The target was a putative restriction endonuclease domain-containing protein from Thermus, possibly a single domain of it.

Target sequence: MFGVRSRSQGLEELREKAAWYLANGVRLVVLLDPYLHRVEVFRPGGVEGHQGPERVPLDPELPGFVLETRGLFLP

Starting minibinder sequence: MKKPKYKYFLDAELASGKELHEKQLDTLEELKEYFKEVLEEIKELFKEGKPNQIIAIRQYIAPAKTAKEIHEKIRREGRKKFYGN

Predicted complex (target, then binder):
């Protein structure tokens, strides 16, 4: 099954990887998906999904930092 | 009191496992500035027609005395677990 993968299966593997990193001391993982124009922010407390142009605060890990997704992805 | 108690790390990698960035920094402000630089680079990659690459950006903090060892351990174990490398 792993020899043939859809893009959605690959995305699920990256989400699993993000969870592994968080369990091993990483405080924040940001996945940037330019095909879906989507940002996912992983924290020990859960995952935030953001679609399209948004202002995504990364508090408290990066105080005052706002991830601006407008212009990050091509149309 | 002259040296930081913690180090800050930012790693950025493509879904393939290729590392774009790996950086150790002394302060959160340096980390935030570096994050902005990394995002600008990623924006250029997306403009150049590489839109199918999912990019993971990871941030962590470790005690300064053991920061390098901890960071290398995490990177090595992650590569081994997910890429067999």
């Amino acid at each position: 099954m792993f020899g043939v993968r859809s893009r959605s299966q690959g995305l699920e593997e990256l989400r699993e990887k993000a969870a592994w990193y968080l369990a091993n001391g990483v405080r924040l993982v940001v996945l940037l998906d330019p095909y879906l124009h989507r940002v996912e922010v992983f924290r020990p407390g859960g995952v935030e999904g953001h679609q399209g142009p948004e202002r995504v605060p990364l508090d408290p890990e990066l105080p005052g930092f706002v991830l601006e997704t407008r212009g990050l992805f091509l149309p | 009191m002259k040296k930081p108690k913690y180090k800050y790390f930012l790693d950025a990698e493509l879904a393939s496992g290729k590392e774009l960035h790996e950086k150790q920094l002394d302060t959160l402000e340096e980390l935030k500035e570096y994050f902005k630089e990394v995002l600008e680079e990623i924006k250029e990659l997306f403009k150049e027609g590489k839109p199918n690459q999912i990019i993971a950006i990871r941030q962590y903090i470790a005690p300064a005395k053991t920061a390098k060892e901890i960071h290398e351990k995490i990177r090595r174990e992650g590569r081994k677990k997910f890429y067999g490398n």

The structures and the effect of every sequence change were computed, not measured.

## Round 1: Pro51

Glutamate in place of the binder's Pro51 was predicted to be neutral, and the starting design remained the incumbent. In this loop, proline had only grazed target Tyr35, and glutamate did no more against target Pro34. The position probably lay too far out to matter much.

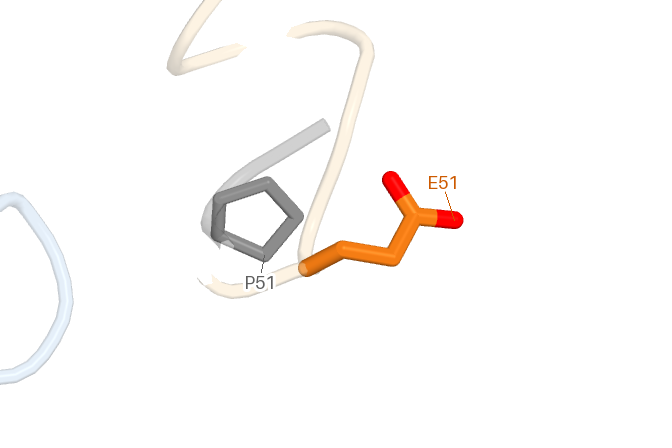
Glutamate in place of Pro51, with the old binder overlaid on the new pose; old side chains are gray, new ones orange and target residues blue, though none is near enough to appear here. Each close-up shows one of several predicted models, with close polar atoms joined by dashes; the text counts only contacts that most of the models share.

## Round 2: Tyr83

With glutamine in place of Tyr83, the design outperformed the incumbent in silico and replaced it. The tyrosine, in helix 2, had rested against target Lys17 and hydrogen-bonded to it, whereas glutamine made no lasting contact. Binder Arg58 also ceased to lie near that lysine, so reduced repulsion may have contributed, but the contacts gave no firm explanation.

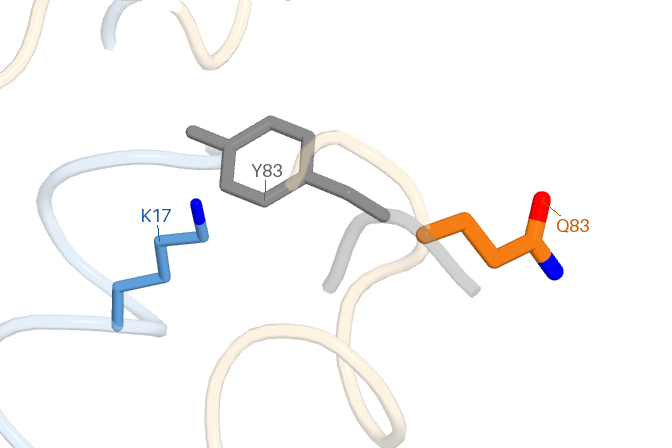
Glutamine in place of Tyr83, shown with target Lys17.

## Round 3: Ile55

Leucine in place of Ile55 was predicted to be deleterious and was dropped. Both residues joined strand 3 to target Leu32 through a backbone hydrogen bond, and leucine added packing there. Binder Lys50 also gained a backbone hydrogen bond to target Tyr35. These extra contacts left the decline unexplained.

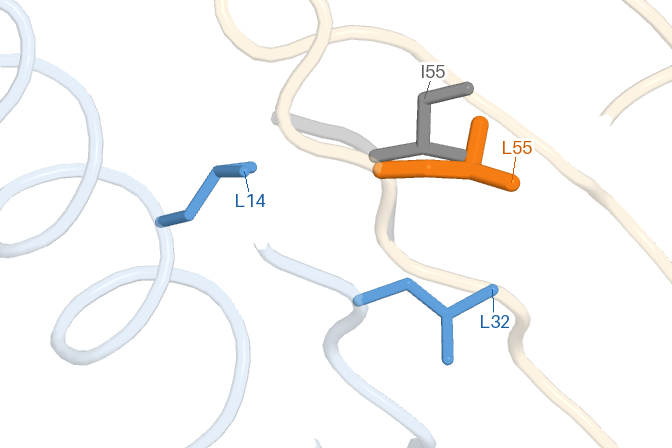
Leucine in place of Ile55, with target Leu14 and Leu32.

## Round 4: Phe82

Histidine in place of Phe82 underperformed in silico, so phenylalanine stayed. From helix 2, its ring had covered Glu16, Lys17 and Trp20 on a target helix, while histidine reached only the lysine. The smaller, more polar ring was probably a poorer partner for the tryptophan.

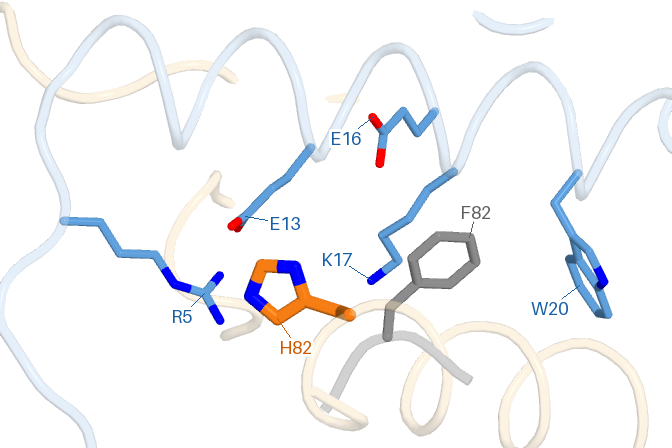
Histidine in place of Phe82, with target residues including Glu16, Lys17 and Trp20.

## Round 5: Lys32 and Leu39

Glutamate in place of Lys32, together with valine in place of Leu39, was predicted to be strongly deleterious. Neither helix 1 substitution was kept. The lysine had lain along target Leu62, Pro63 and Phe65 and hydrogen-bonded to the proline's backbone. Glutamate, which cannot donate that bond, only skimmed these residues. The shorter valine held on to target Leu67 but lost Phe65. Either change could have been responsible.

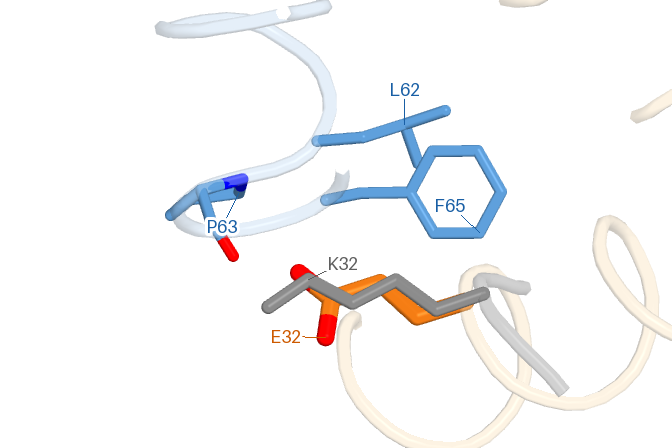
Glutamate in place of Lys32, with target Leu62, Pro63 and Phe65.

## Round 6: Leu28

A variant with histidine in place of Leu28 underperformed by a wide margin in silico and was discarded. Both helix 1 side chains touched target Pro63, but binder Lys32 lost its packing on that proline. A polar ring may have fitted this nonpolar spot poorly, and a new hydrogen bond from binder Arg58 to target Tyr21 did not compensate.

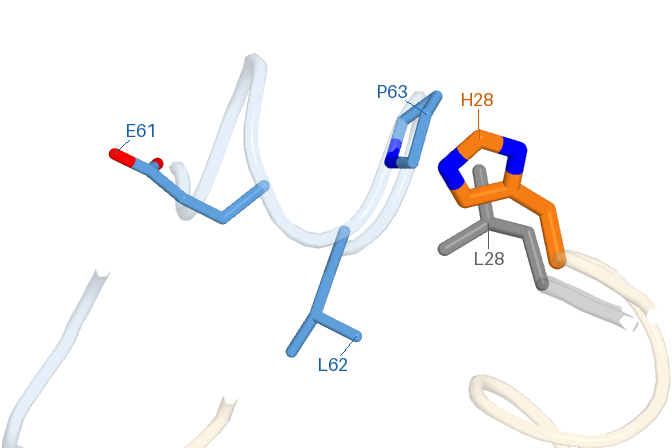
Histidine in place of Leu28, with target Glu61, Leu62 and Pro63.

## Round 7: Ala62

Leucine in place of the binder's Ala62 was predicted to be beneficial and joined Gln83 in the incumbent. Alanine had made no steady contact from strand 3, and leucine merely brushed target Gly25. However, binder Ile74 now settled against target Asn24 and Gly25, suggesting an indirect effect on the seating of helix 2. Binder Lys32 lost its packing on target Pro63 here too, so that loss alone was unlikely to explain round 6.

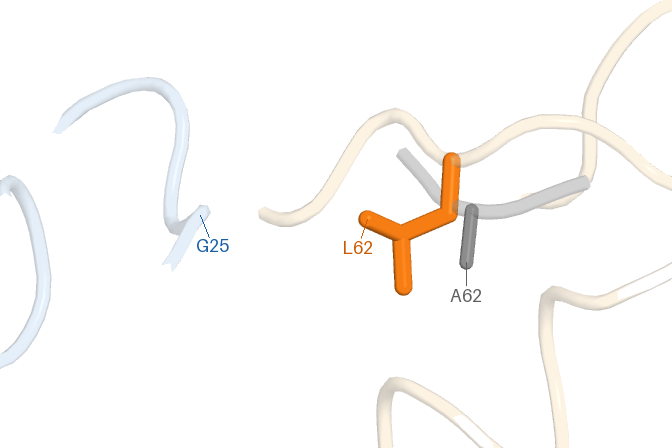
Leucine in place of Ala62, with target Gly25.

## Round 8: Ala56

Glutamate in place of Ala56 performed on a par with the incumbent in silico and was not adopted. The strand 3 alanine had made only glancing contact with target Val30 and Leu31. Glutamate reached target Tyr21, Val29 and Leu31 and formed a salt bridge with Lys17. The cost of partly burying a charge may have cancelled those gains.

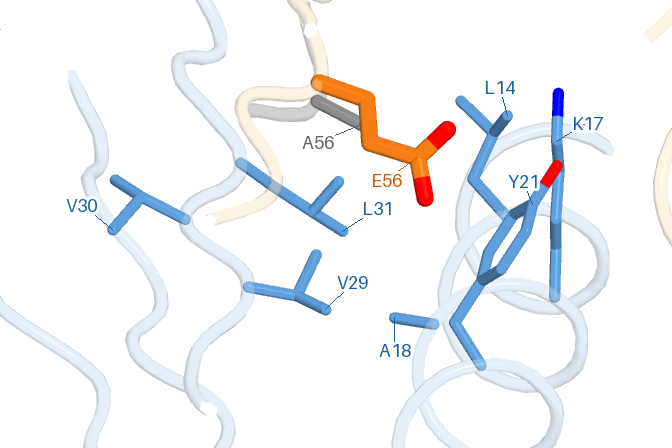
Glutamate in place of Ala56, with target residues including Lys17, Tyr21, Val29 and Leu31.

## Round 9: Ile57

The prediction for glutamate in place of Ile57 was strongly deleterious, and isoleucine stayed. The backbone hydrogen bond from strand 3 to target Val30 survived, but packing against target Leu32 disappeared. Other contacts shifted: binder Phe46 moved from target Leu32 toward Leu72 and Leu74, and binder Phe35 lost target Leu58. The charge probably disturbed the hydrophobic cluster shared by the two proteins.

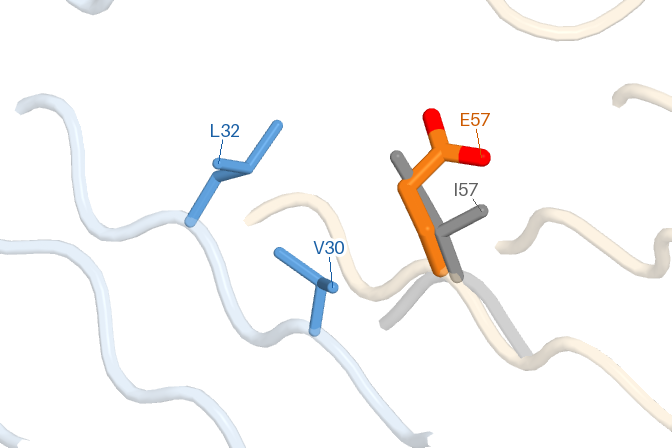
Glutamate in place of Ile57, with target Val30 and Leu32.

## Round 10: Ile55

Glutamate in place of Ile55 underperformed severely in silico and was set aside. It kept the backbone bond to target Leu32 and leaned on that residue, while binder Ile57 lost its own contact there. A carboxylate beside this nonpolar side chain likely gave up water without finding a partner.

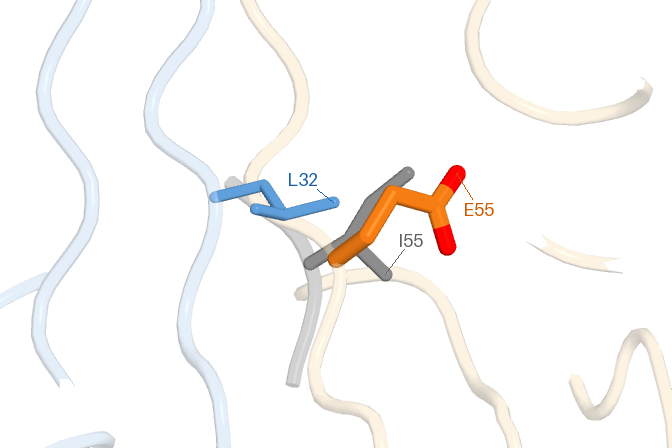
Glutamate in place of Ile55, with target Leu32.

## Round 11: Tyr60

Valine in place of Tyr60 was predicted to be deleterious, leaving the incumbent unchanged. Either residue could touch target Val26 from strand 3, but with valine, binder Ile74 lost the contacts with target Asn24 and Gly25 gained in round 7. The large ring may have helped to position helix 2.

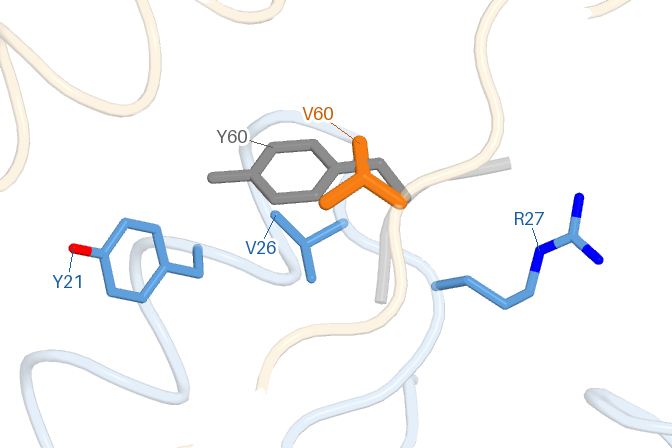
Valine in place of Tyr60, with target Tyr21, Val26 and Arg27.

## Round 12: Lys36 and Ile55

Leucine in place of Lys36 and alanine in place of Ile55 were jointly predicted to be neutral and were not carried forward. In helix 1, leucine met target Phe65 as lysine had. Alanine preserved the backbone bond to target Leu32, although binder Ile57 lost its packing there. Position 55 may not have needed bulk, unless the leucine masked a cost.

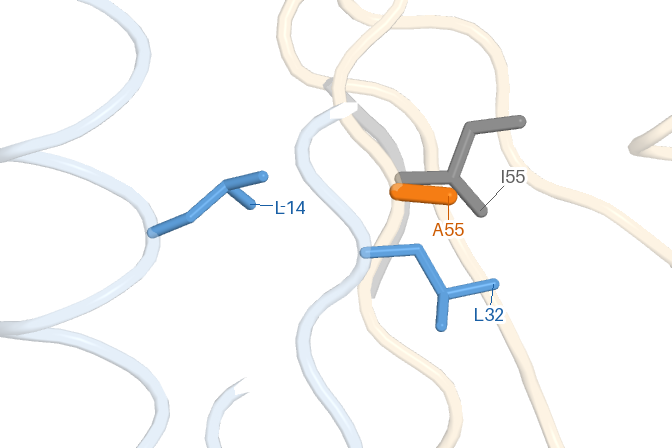
Alanine in place of Ile55, with target Leu14 and Leu32.

## Round 13: Ile55

Leucine in place of Ile55, now in a binder carrying Leu62, again underperformed in silico and was rejected. As before, it kept the backbone bond and added packing against target Leu32. Binder Ile57 lost that partner, but it had also done so in the neutral round 12. Leucine's shape may have suited this strand less well, though the contacts did not establish why.

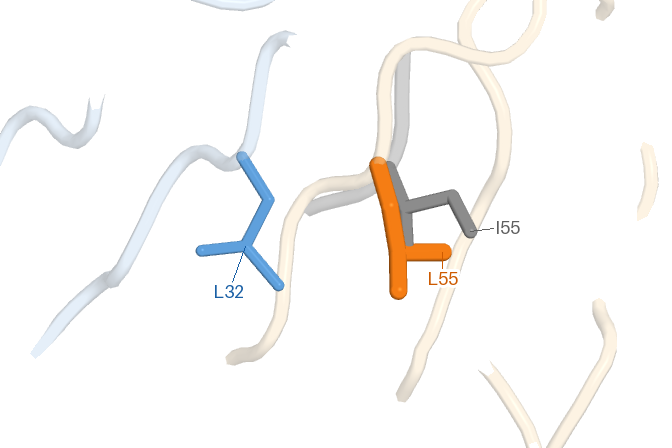
Leucine in place of Ile55, with target Leu32.

## Round 14: Phe46 and Gln59

Isoleucine in place of both Phe46 and Gln59 outperformed the incumbent in silico, and both substitutions were carried forward. In helix 1, Ile46 gave up target Leu32, kept Pro34 and Phe73, and added Leu72 and Leu74. Binder Leu39 and Ile42 also reached target Leu72, and binder Lys32 regained its packing on target Pro63. In strand 3, Ile59 retained glutamine's backbone bonds to target Arg27 and Leu28 and its packing on the latter. A snugger helix or a more hydrophobic, strand-favoring residue could each have helped, but neither was tested alone.

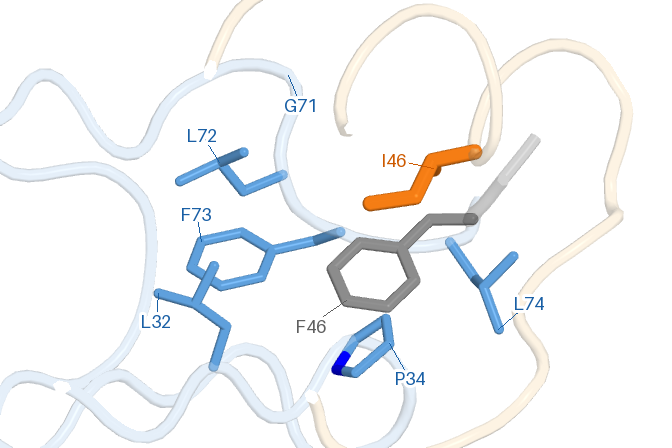
Isoleucine in place of Phe46, with target residues including Leu32, Pro34, Leu72, Phe73 and Leu74.

## Round 15: Lys32 and Ile54

Combining isoleucine in place of Lys32 with phenylalanine in place of Ile54 was predicted to be deleterious, and the pair was dropped. Ile32 still met target Leu62 and Phe65 but lost both the packing and the hydrogen bond at Pro63. In the loop before strand 3, Phe54 kept target Leu11, Leu14 and Asp33 and added Arg7, Gly10 and Tyr35. The lost bond echoed round 5, although the bulkier ring could also have been at fault.

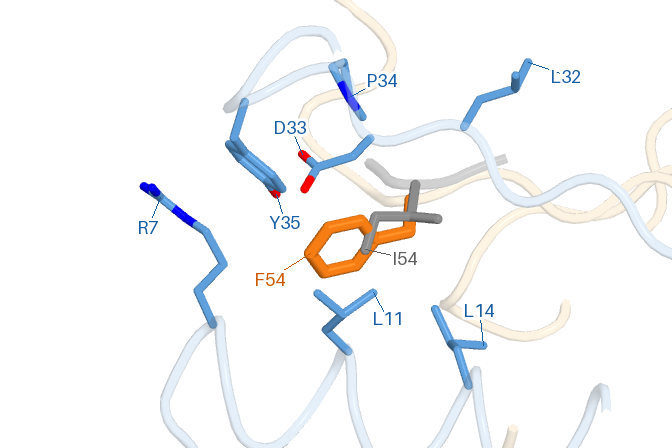
Phenylalanine in place of Ile54, with target residues including Arg7, Leu11, Leu14, Asp33 and Tyr35.

## Round 16: Asn52 and Glu77

Phenylalanine in place of Asn52, with valine in place of Glu77, roughly matched the incumbent in silico and was not retained. Loop residue 52 traded packing on target Tyr35 for packing on Pro34 and a backbone hydrogen bond to Tyr35. In helix 2, valine touched target Trp20 as glutamate had, suggesting that this contact did not depend on charge.

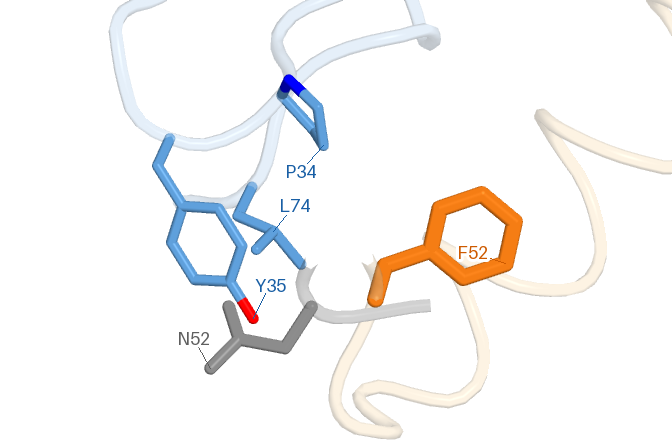
Phenylalanine in place of Asn52, with target Pro34, Tyr35 and Leu74.

## Round 17: Asn52 and Arg58

Serine in place of Asn52 plus phenylalanine in place of Arg58 was predicted to be neutral, so the incumbent stood. Serine stayed against target Tyr35 and added a backbone hydrogen bond to target Arg7. The incumbent's strand 3 arginine lay near target Lys17 once more. Phenylalanine removed that like-charge pairing and kept target Tyr21 and Val29 but lost Val26, so gains and losses may have balanced.

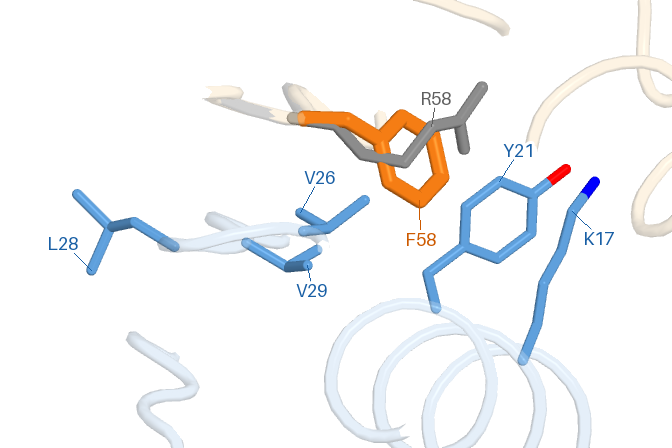
Phenylalanine in place of Arg58, with target residues including Lys17, Tyr21, Val26 and Val29.

## Round 18: Asn52 and Arg58

Phenylalanine in place of both Asn52 and Arg58 made little difference in silico, and neither was kept. Phe52 met target Pro34 and Tyr35 as in round 16, and Phe58 lay on target Tyr21 and Val29 as in round 17. Both positions appeared tolerant, and removing the charge near target Lys17 again brought no evident gain.

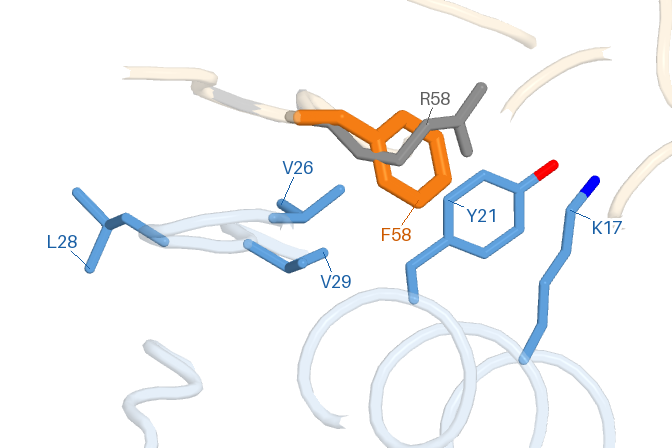
Phenylalanine in place of Arg58, with target Lys17, Tyr21, Val26, Leu28 and Val29.

## Round 19: Ala56

Glutamate in place of Ala56, this time alongside binder Ile46 and Ile59, was again predicted to be neutral and was left out. Alanine's faint contacts gave way to packing on target Lys17, Val29 and Leu31 and a salt bridge with the lysine. As in round 8, the bridge may only have repaid the cost of shielding glutamate from water.

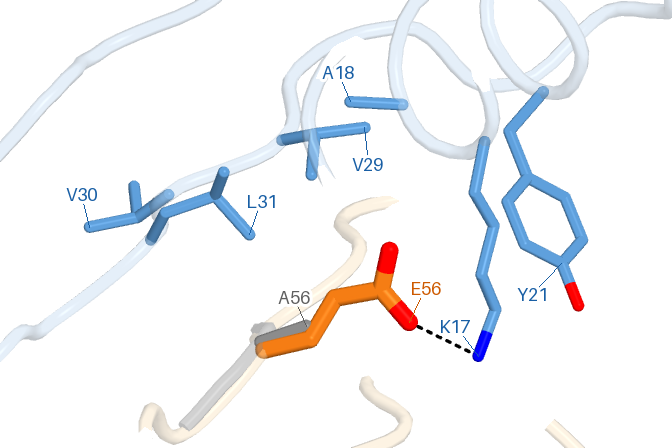
Glutamate in place of Ala56, with target residues including Lys17, Val29 and Leu31.

## The final design and what the predictions favored

The best design was the round 14 variant, which far outperformed the starting design in silico. It carried isoleucine in place of Phe46 and Gln59, leucine in place of Ala62 and glutamine in place of Tyr83.

Final sequence: MKKPKYKYFLDAELASGKELHEKQLDTLEELKEYFKEVLEEIKELIKEGKPNQIIAIRIYILPAKTAKEIHEKIRREGRKKFQGN

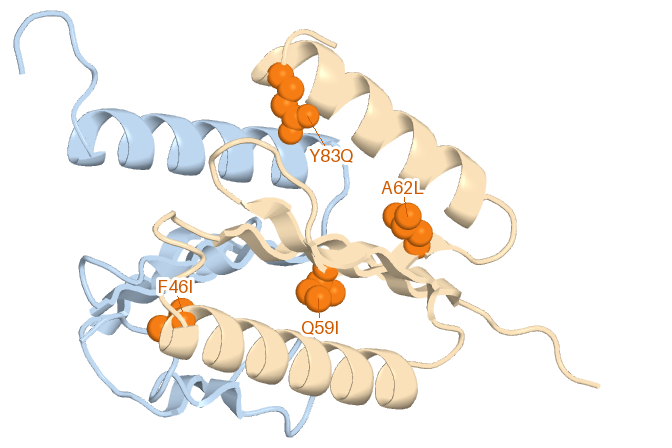
The final complex, with the target pale blue, the binder pale orange and side chains that differ from the start as orange spheres.

The predictions favored a binder that paired backbone positions 55, 57 and 59 with the target strand from Arg27 to Leu32, with isoleucine at all three in the best design. Glutamate at 55 or 57 was strongly disfavored. Leucine at 55 was also disfavored, although alanine there was tolerated in a double substitution.

Along helix 1, they favored nonpolar side chains at 28, 35, 39 and 46, covering the target's surface from Leu62 and Pro63 to Leu72 and Leu74. Histidine at 28 was costly. Lysine appeared preferable at 32, where it could both pack and donate a hydrogen bond, though it was never changed alone.

Around target Trp20 to Val26, the preferred binder residues were tyrosine at 60, leucine at 62 and phenylalanine at 82, each ahead of a smaller alternative, with glutamine over tyrosine at nearby 83. Binder positions 51, 52, 56, 58 and 77 accepted the substitutions tried. Added contacts, even a salt bridge, did not reliably improve predicted binding, whereas charged or polar groups on the hydrophobic patches were the clearest thing to avoid.